# Editing a minibinder against ribosomal protein uL10

The target is large ribosomal subunit protein uL10 from Candidatus Endolissoclinum faulkneri.

Target sequence: MNRTKKSELIKSTHSALKCADVLIITHHAHLKVKEIDDLRSKIRSVGGYYKVIKNRLARLALLGTTYMNLSKFFIGPTSLTISKNPIAAIKVIVEFANKNDKITIIAGGIGKQVLNANEIYALAKTPSIEESRKNIVSILQNVNRKTVTIIGAPASKITRVLRFHSTSDS

Starting binder: SKGAILRRARRARREIYRPARREIRKIRSSGEPEASRVLIGIFMHLLNKPVKPMMELAEEAQEAAEAAAQ

The two are predicted to dock like this:
């Protein structure tokens, strides 16, 4: 991979991380093409993507993101799962790792918070919080709807009001 | 009318955070402190992400409207 393609990969990964709500770091060991395609498809179905990237390039892509604290985990054969849907992405990757010992969960990040492997497994596997996982997904869907109403259409009107007032008097 | 944008934003914030706080209390009472901490962290991050810009924009609009009325 030449310098131009490495730079493009760093930039695309950085952009994806800035838009994401979760990063999950995994180790892989000789996954077959069919297994990689299956994982990619499952992650894509929940609004994420799975990427294998050289550790040096990944660490560069983390610069300027909330995931900088995860740089230390990029040792060995690492891969990234990047998603706007943390709960679904974590469940998918944990389910895959349970069925396939060729992939190991190392760490993750949500905002500035670092998650260790045990925390990621606990989130996905603890039955006593399953109803709560479903409830918060429902609440978050309603949040998006309510805030889009104010941010979307009213945000456009707010922006026009701000521009109008700033041009008229100080 | 000048405060209408901010009032709508504050109402939406209350309608968002009230049920969220109820659910967080349920999560904390589950007896699973590790999973609860992670789930609450995710939940708060995702709640604050759209709500904070909404409030900031509404406050700026209110301030600009008040400044123009002076």
């Amino acid at each position: 991979m030449n310098r131009t393609k490495k730079s493009e990969l760093i930039k695309s990964t950085h952009s994806a991380l800035k838009c994401a709500d979760v990063l999950i770091i995994t180790h892989h060991a000789h996954l077959k093409v069919k297994e990689i395609d299956d994982l990619r498809s499952k992650i894509r179905s929940v609004g994420g993507y799975y990427k294998v990237i050289k550790n040096r390039l990944a660490r560069l892509a983390l610069l300027g993101t909330t995931y900088m604290n995860l740089s230390k985990f990029f040792i060995g054969p690492t891969s990234l799962t990047i998603s706007k849907n943390p709960i679904a992405a974590i469940k998918v990757i944990v389910e895959f790792a349970n069925k396939n010992d060729k992939i190991t969960i190392i760490a993750g990040g949500i905002g500035k918070q670092v998650l260790n492997a045990n925390e990621i497994y606990a989130l996905a596997k603890t039955p006593s919080i399953e109803e709560s996982r479903k409830n918060i997904v429902s609440i978050l869907q309603n949040v998006n709807r309510k805030t889009v109403t104010i941010i979307g259409a009213p945000a456009s009107k707010i922006t026009r009001v701000l521009r109008f007032h700033s041009t008229s008097d100080s | 009318s000048k405060g209408a944008i901010l009032r709508r934003a504050r109402r939406a914030r209350r309608e968002i955070y009230r049920p969220a706080r109820r659910e967080i209390r349920k999560i904390r009472s589950s007896g699973e402190p590790e999973a609860s901490r992670v789930l609450i962290g995710i939940f708060m991050h995702l709640l604050n992400k759209p709500v904070k810009p909404m409030m900031e924009l509404a406050e700026e609009a209110q301030e600009a409207a008040e400044a123009a009325a002076q």

All structures and binding outcomes here are computational predictions, and none has been measured.

## 1. p.Ala58Ser

Introducing p.Ala58Ser into the binder sharply decreases its predicted affinity for the target. Ala58, in the binder's second helix, has no stable target contact, and the mutant cannot be placed on the target with confidence, so contacts offer no explanation. Serine is more polar than alanine and less suited to helices, which may disturb the binder's fold. The starting design remains the parent, the best design so far and the base for the next edit.

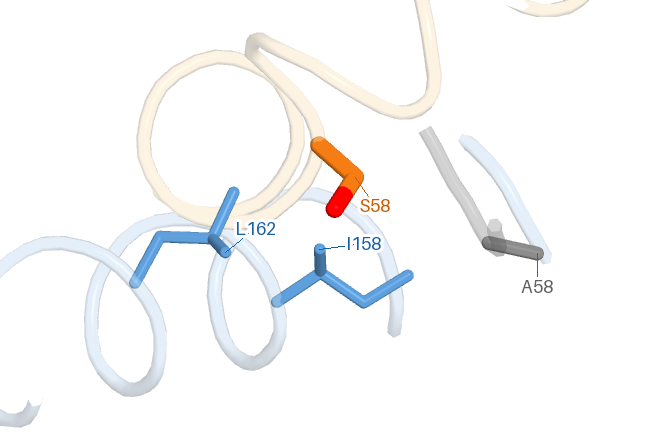
p.Ala58Ser laid onto the parent's pose near target Ile158 and Leu162, with the old side chain gray, the new one orange and target residues blue. These views use one predicted model apiece and draw its polar contacts as dashes; the text counts only contacts that most of the models share.

## 2. p.Met54Phe

In silico, p.Met54Phe should greatly lower affinity. Met54, in helix 2, lies against target Thr147, Ile150 and Ile151. Phenylalanine keeps Thr147 and Ile151 but loses Ile150, and binder Ile27, Ala35 and Leu39 also lose contacts. A rigid ring may be unable to follow this surface as flexible methionine does. The parent stays.

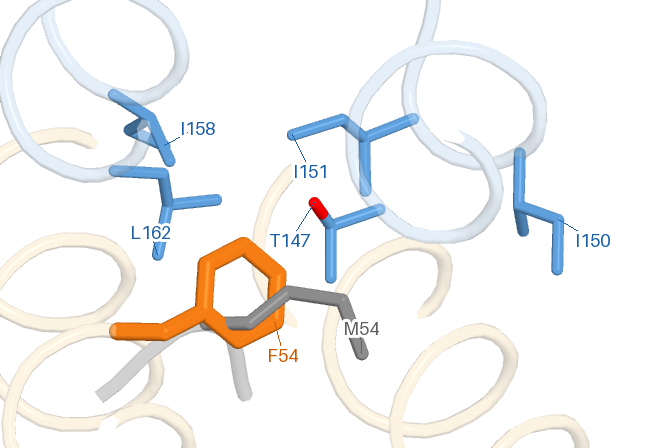
p.Met54Phe with target Thr147, Ile150, Ile151, Ile158 and Leu162.

## 3. p.Pro50Lys

Probably, p.Pro50Lys leaves the binder holding the target more tightly, as modelled. Pro50 sits within helix 2 and touches target Val143 and Thr147, whereas lysine lays its long side chain against Leu140 and Val143. Helix 1 engages differently too: binder Arg8 gains a hydrogen bond to the backbone of target Ile150, Ala9 meets Ile150, and Ala12 meets Lys146. Contacts with target Ser132 and Thr126 are lost.

Proline cannot donate a backbone hydrogen bond and tends to kink a helix, so its removal may let both helices settle better. This mutant becomes the parent.

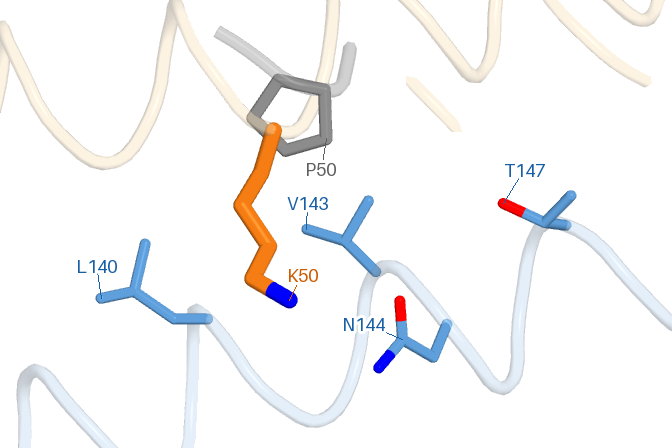
p.Pro50Lys with target Leu140, Val143, Asn144 and Thr147.

## 4. p.Met54Phe with Lys50 present

Introducing p.Met54Phe into the new parent steeply decreases predicted affinity. Met54 now touches target Val143, Thr147 and Ile150, while the ring reaches only Thr147 and Ile151. Binder Arg8 loses its hydrogen bond to Ile150, and Ala9 loses touch with that residue as well. The ring gives up Ile150 in both backgrounds, which suggests a poor fit of shape. Met54 is kept.

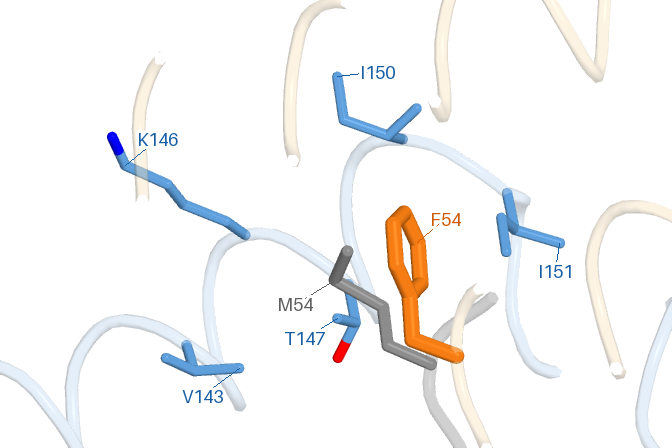
p.Met54Phe with target Val143, Lys146, Thr147, Ile150 and Ile151.

## 5. p.Arg8Tyr

In silico, p.Arg8Tyr should lower affinity substantially. Arg8, in helix 1, rests on target Ile150 and hydrogen-bonds to its backbone. Tyrosine touches Ile150 and Pro154 but makes no such bond. Binder Ala9, Ala12 and Ile16 lose contacts, although Ile5, Glu23 and Ile27 gain some. Arginine's bond may help hold this end of the helix in place. The parent stays.

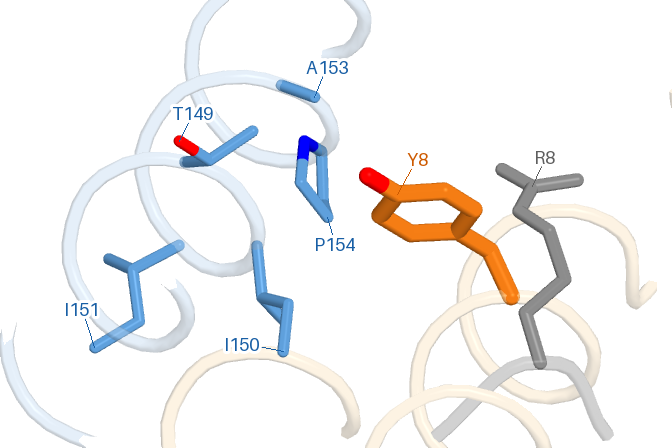
p.Arg8Tyr with target Thr149, Ile150, Ile151, Ala153 and Pro154.

## 6. p.Phe43Leu

With p.Phe43Leu, the binder is predicted to bind more tightly. Both side chains at this helix 2 position meet target Ile136 and Ile139, so the new contacts arise elsewhere. Binder Leu39 reaches Ser132, Leu47 reaches Ile139, and Arg37 gains a backbone hydrogen bond with Gln113. Binder Glu34 also no longer crowds the like charge of target Glu119.

Leucine plausibly covers the same hydrophobic patch with less bulk, letting its neighbors seat better. The mutant, carrying Leu43 and Lys50, becomes the parent.

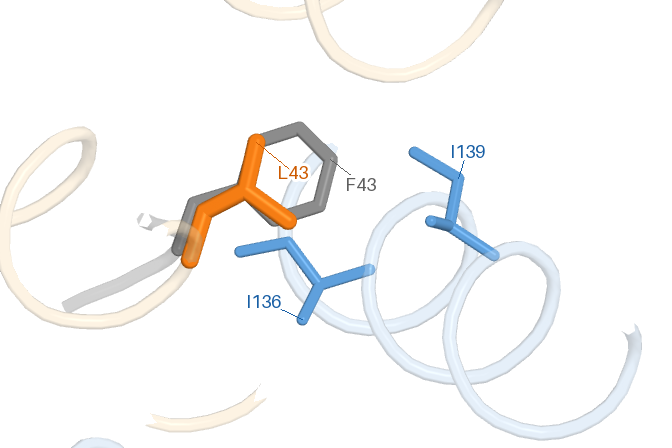
p.Phe43Leu with target Ile136 and Ile139.

## 7. p.Glu23Asp

Introducing p.Glu23Asp strongly decreases predicted affinity. Glu23, in helix 1, hydrogen-bonds to target Asn135 and lies against Asn135 and Ile139. The mutant yields no reliable placement, so its contacts are unknown. Aspartate keeps the charge but may be too short for these interactions, and it is less favorable in a helix. Glu23 is kept.

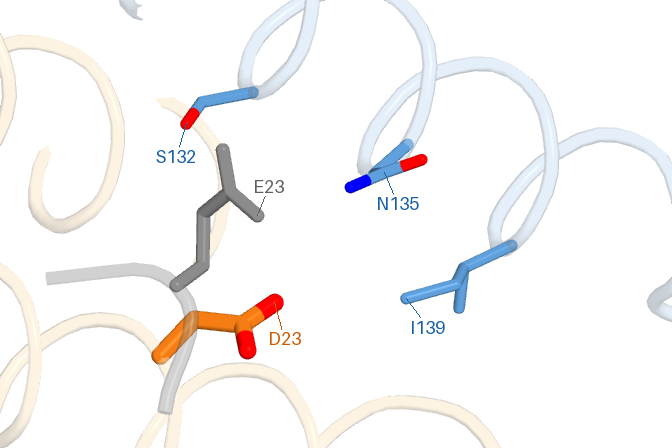
p.Glu23Asp with target Ser132, Asn135 and Ile139.

## 8. p.Lys26Ser

In silico, p.Lys26Ser should not appreciably alter affinity. Lys26, in helix 1, only grazes target Asn135, and serine has no lasting contact. Binder Arg8 also loses its packing against Ile150, at no evident cost. Position 26 appears peripheral, and the edit is not carried forward.

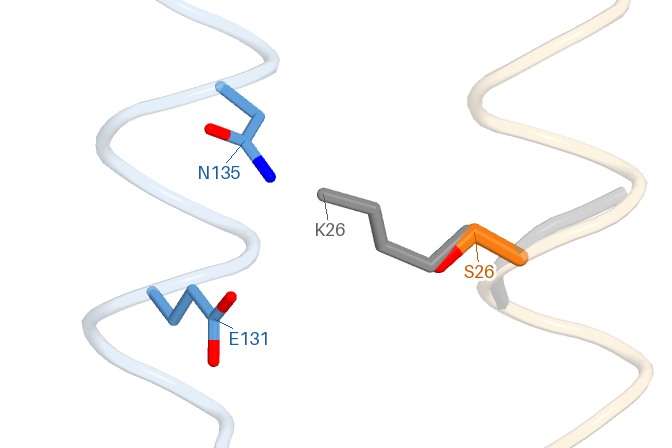
p.Lys26Ser with target Glu131 and Asn135.

## 9. p.Leu47Ala

Probably, p.Leu47Ala leaves the binder with a far weaker predicted hold. Leu47, in helix 2, covers target Ile139 and Leu140, while alanine just brushes Leu140. Binder Lys50 loses the hydrogen bond it makes to Asn144 in this parent, and Val51 loses Val143. The truncation likely leaves a hydrophobic gap and loosens the next helical turn. Leu47 stays.

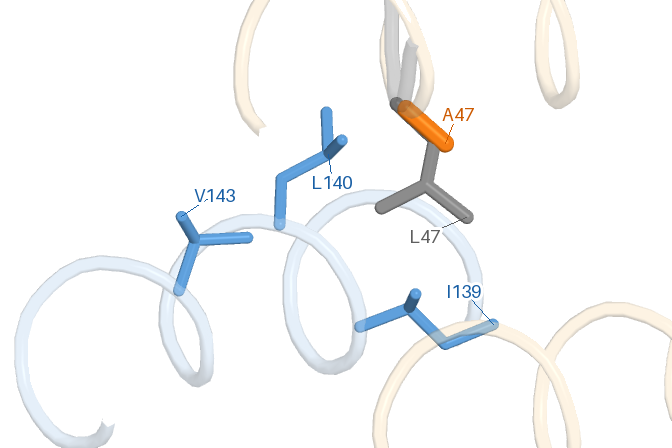
p.Leu47Ala with target Ile139, Leu140 and Val143.

## 10. p.Glu15Asp

Introducing p.Glu15Asp leaves predicted affinity essentially unchanged. Either acid at this helix 1 position forms a salt bridge with target Lys146. That long, flexible lysine can presumably adjust to a shorter partner. The parent keeps Glu15.

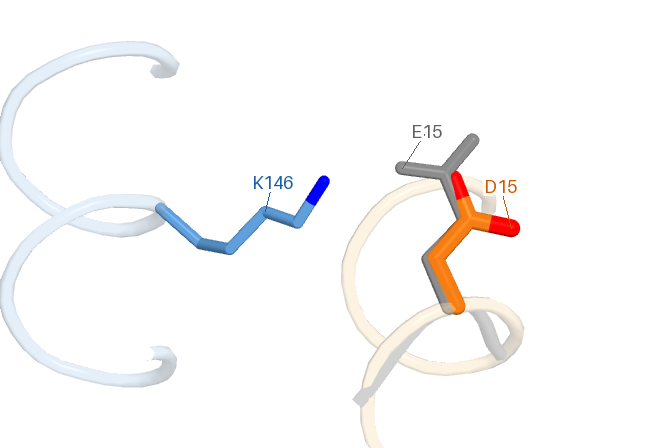
p.Glu15Asp with target Lys146.

## 11. p.Glu34Asp

In silico, p.Glu34Asp should make little difference to affinity. Both residues, early in helix 2, touch target Glu119, with aspartate bringing its negative charge close to the target's. Binder Arg8 loses packing against Ile150. Neither acid complements Glu119, which may be why exchanging them matters little. The parent stays.

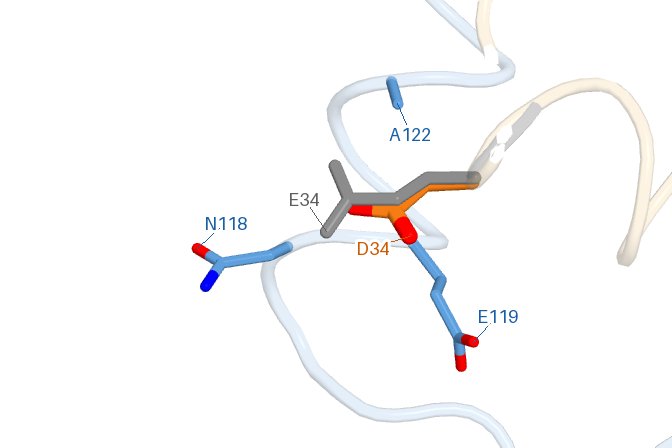
p.Glu34Asp with target Asn118, Glu119 and Ala122.

## 12. p.Leu43Ala

With p.Leu43Ala, the binder is expected to bind less tightly. Alanine retains target Ile136 but cannot reach Ile139. Binder Glu23 and Leu47 lose Ile139 too, and Lys50 loses its bond to Asn144, while Glu23 and Ile27 gain contacts around Ser132. With leucine ahead of both phenylalanine and alanine, the site seems to suit a medium-sized hydrophobic group. Leu43 is kept.

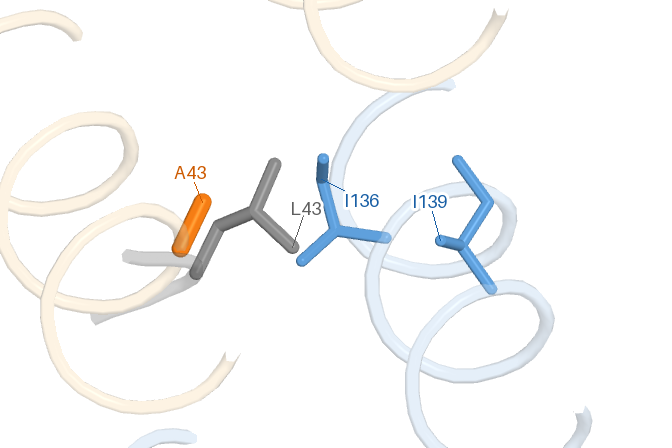
p.Leu43Ala with target Ile136 and Ile139.

## 13. p.Leu39Tyr

Introducing p.Leu39Tyr markedly decreases predicted affinity. Leu39, in helix 2, touches target Leu123 and Ser132. Tyrosine keeps these, adds Ile87, Ile129 and Ile136, and hydrogen-bonds to the backbone of Ile129, Ser132 and Arg133. Elsewhere, binder Arg8 loses packing against Ile150, and Glu23 against Ile139.

The richer local contacts do not explain the decline. Perhaps the large polar ring is costly to bury or displaces the binder. Leu39 stays.

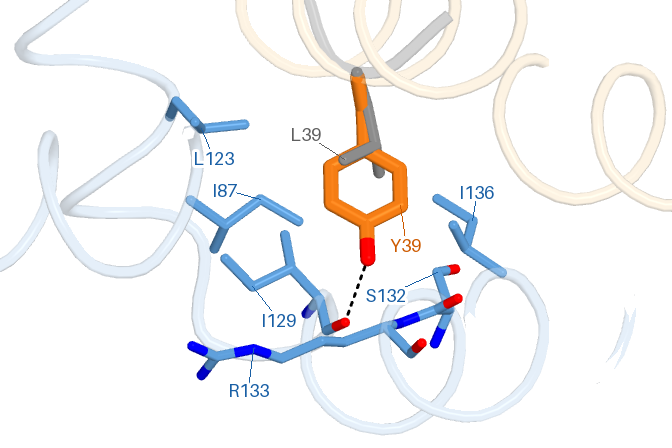
p.Leu39Tyr with target Ile87, Leu123, Ile129, Ser132, Arg133 and Ile136.

## 14. p.Ala20Ser

In silico, p.Ala20Ser should lower affinity considerably. Ala20, in helix 1, presses its methyl group against target Ile139. The mutant's position on the target is uncertain, so any reason is tentative: a hydroxyl may be poorly accommodated beside this hydrophobic residue, or may weaken the helix. Ala20 is kept.

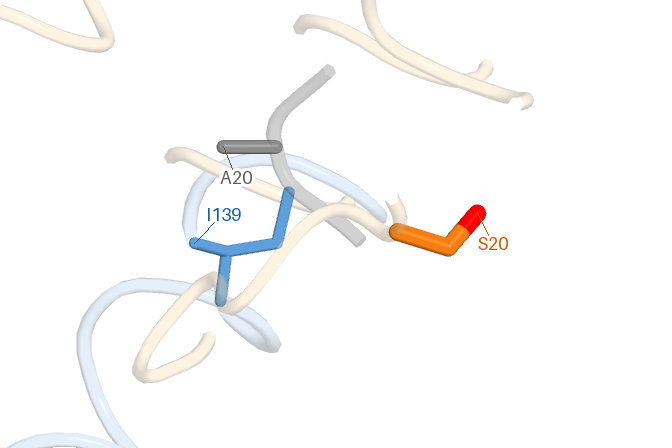
p.Ala20Ser laid onto the parent's pose beside target Ile139.

## 15. p.His45Phe

Probably, p.His45Phe leaves the binder much less tightly bound in the model. His45, in helix 2, touches target Asp21, Ile110 and Gly111 and hydrogen-bonds to Asp21. Phenylalanine touches the same residues but cannot form that bond, which likely leaves the carboxylate facing a nonpolar ring. Binder Glu34, Arg37 and Leu43 also lose interactions, while Glu23 and Ile27 pick up Ser132. His45 stays.

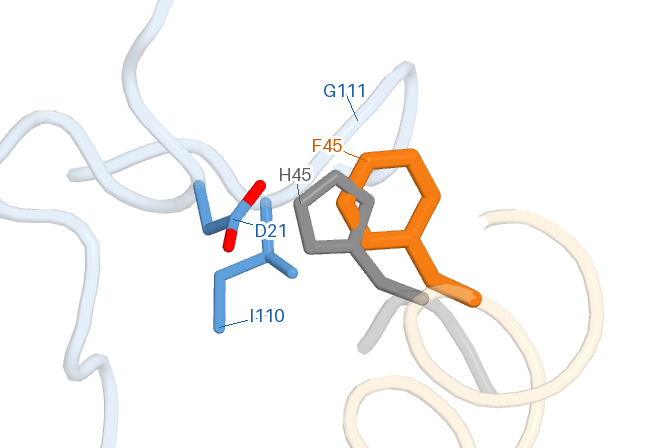
p.His45Phe with target Asp21, Ile110 and Gly111.

## 16. p.Leu57Phe

Introducing p.Leu57Phe leaves predicted affinity about the same. Leu57, in helix 2, skims target Thr147 and Ile151. Phenylalanine sits more fully against Ile151, but binder Val51 loses Val143. This edge of the interface seems to have room for a ring without rewarding one. The parent stays.

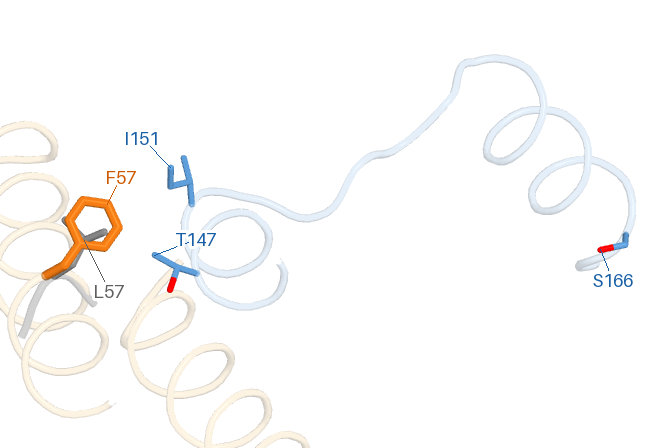
p.Leu57Phe with target Thr147, Ile151 and Ser166.

## 17. p.Arg37Asn

In silico, p.Arg37Asn should leave affinity largely unaltered. Arg37, in helix 2, forms a salt bridge with target Glu119, hydrogen-bonds to the backbone of Val114, and rests against Gln113 and Glu119. Asparagine preserves only the bond from the binder's backbone to Gln113. The lost interactions apparently add little, perhaps because water competes for them. Arg37 is retained.

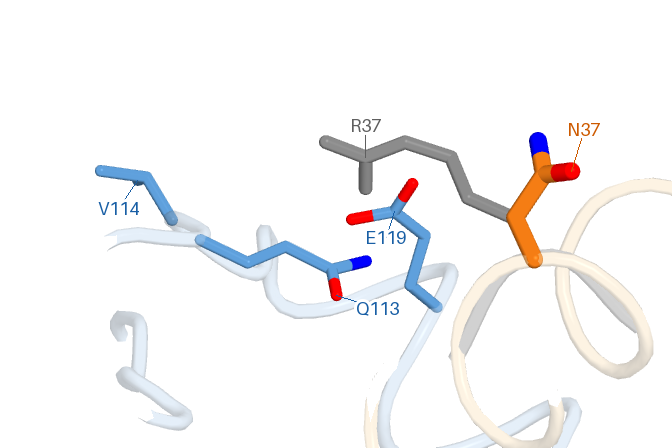
p.Arg37Asn with target Gln113, Val114 and Glu119.

## 18. p.Glu32Ile

With p.Glu32Ile, binding is predicted to be far weaker. Glu32, in the loop between the binder's helices, has no persistent target contact in this parent, and the mutant gives no trustworthy complex. Contacts cannot account for the result, though a branched hydrophobic residue might disrupt the turn. Glu32 stays.

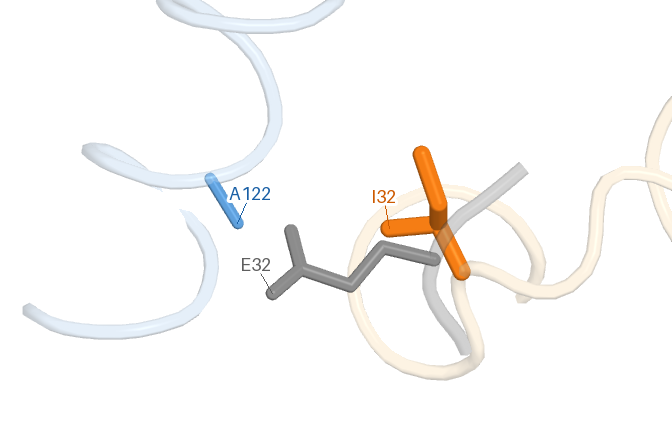
p.Glu32Ile laid onto the parent's pose near target Ala122.

## 19. p.Leu46His

Introducing p.Leu46His greatly decreases predicted affinity. Leu46, in helix 2, touches target Asp21 and Leu140. Histidine keeps both, adds Pro86 and hydrogen-bonds to Asp21. Binder Glu15 gains packing against Lys146, while Leu47 loses Ile139. The new bond may not repay the cost of burying a polar ring beside Leu140. The parent stays.

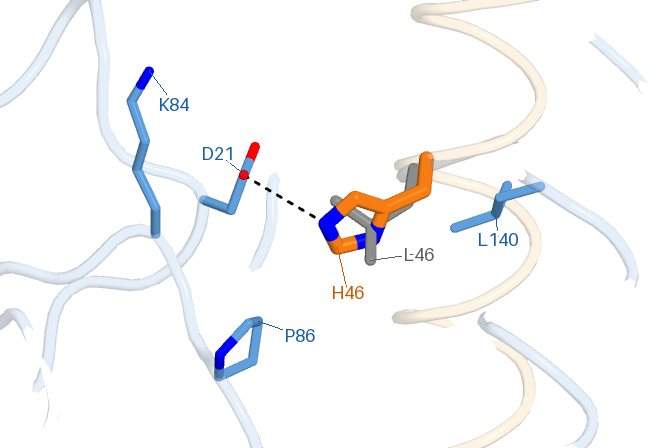
p.Leu46His with target Asp21, Lys84, Pro86 and Leu140.

## The final design

The best design carries p.Phe43Leu/p.Pro50Lys. It is predicted to bind far better than the starting binder, and its interface is modelled with confidence.

Final binder: SKGAILRRARRARREIYRPARREIRKIRSSGEPEASRVLIGILMHLLNKKVKPMMELAEEAQEAAEAAAQ

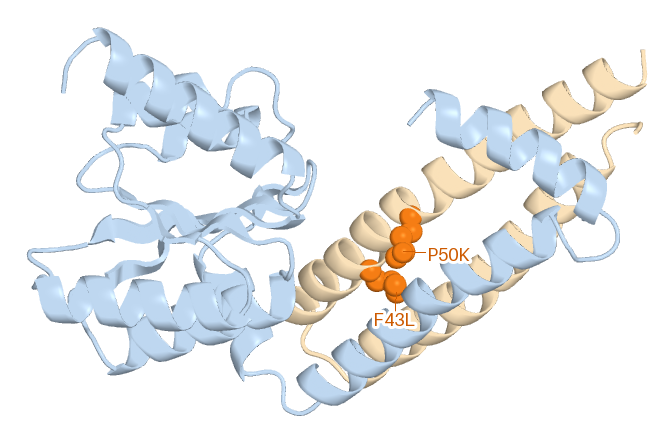
The whole final complex, with the target pale blue, the binder pale orange and the side chains that differ from the start as orange spheres.

## What the predictions favor

The target presents a hydrophobic helical surface through Ile136, Ile139, Leu140, Val143 and Ile150. Along it and toward Leu123, the predictions favor nonaromatic binder side chains: leucine at 39, 43, 46 and 47, methionine at 54 and a small alanine at 20. Lysine is preferred to proline at 50. Binder Val38 and Ile42 extend the hydrophobic contact, and Lys49 pairs with target Asp21, but these positions are untested.

The favored polar partners are binder Arg8 for the backbone of target Ile150, Glu23 for Asn135, and His45 for Asp21. Either acid serves at binder position 15, and positions 26, 34, 37 and 57 tolerate the replacements tried.

The predictions argue against aromatic bulk at binder positions 39, 43 and 54, truncating Leu43 or Leu47, shortening Glu23, adding polarity at 20 or 46, and trading Arg8 or His45 for a ring that loses the hydrogen bond. They also favor keeping Glu32 and Ala58, which make no stable target contact but may support the binder's shape.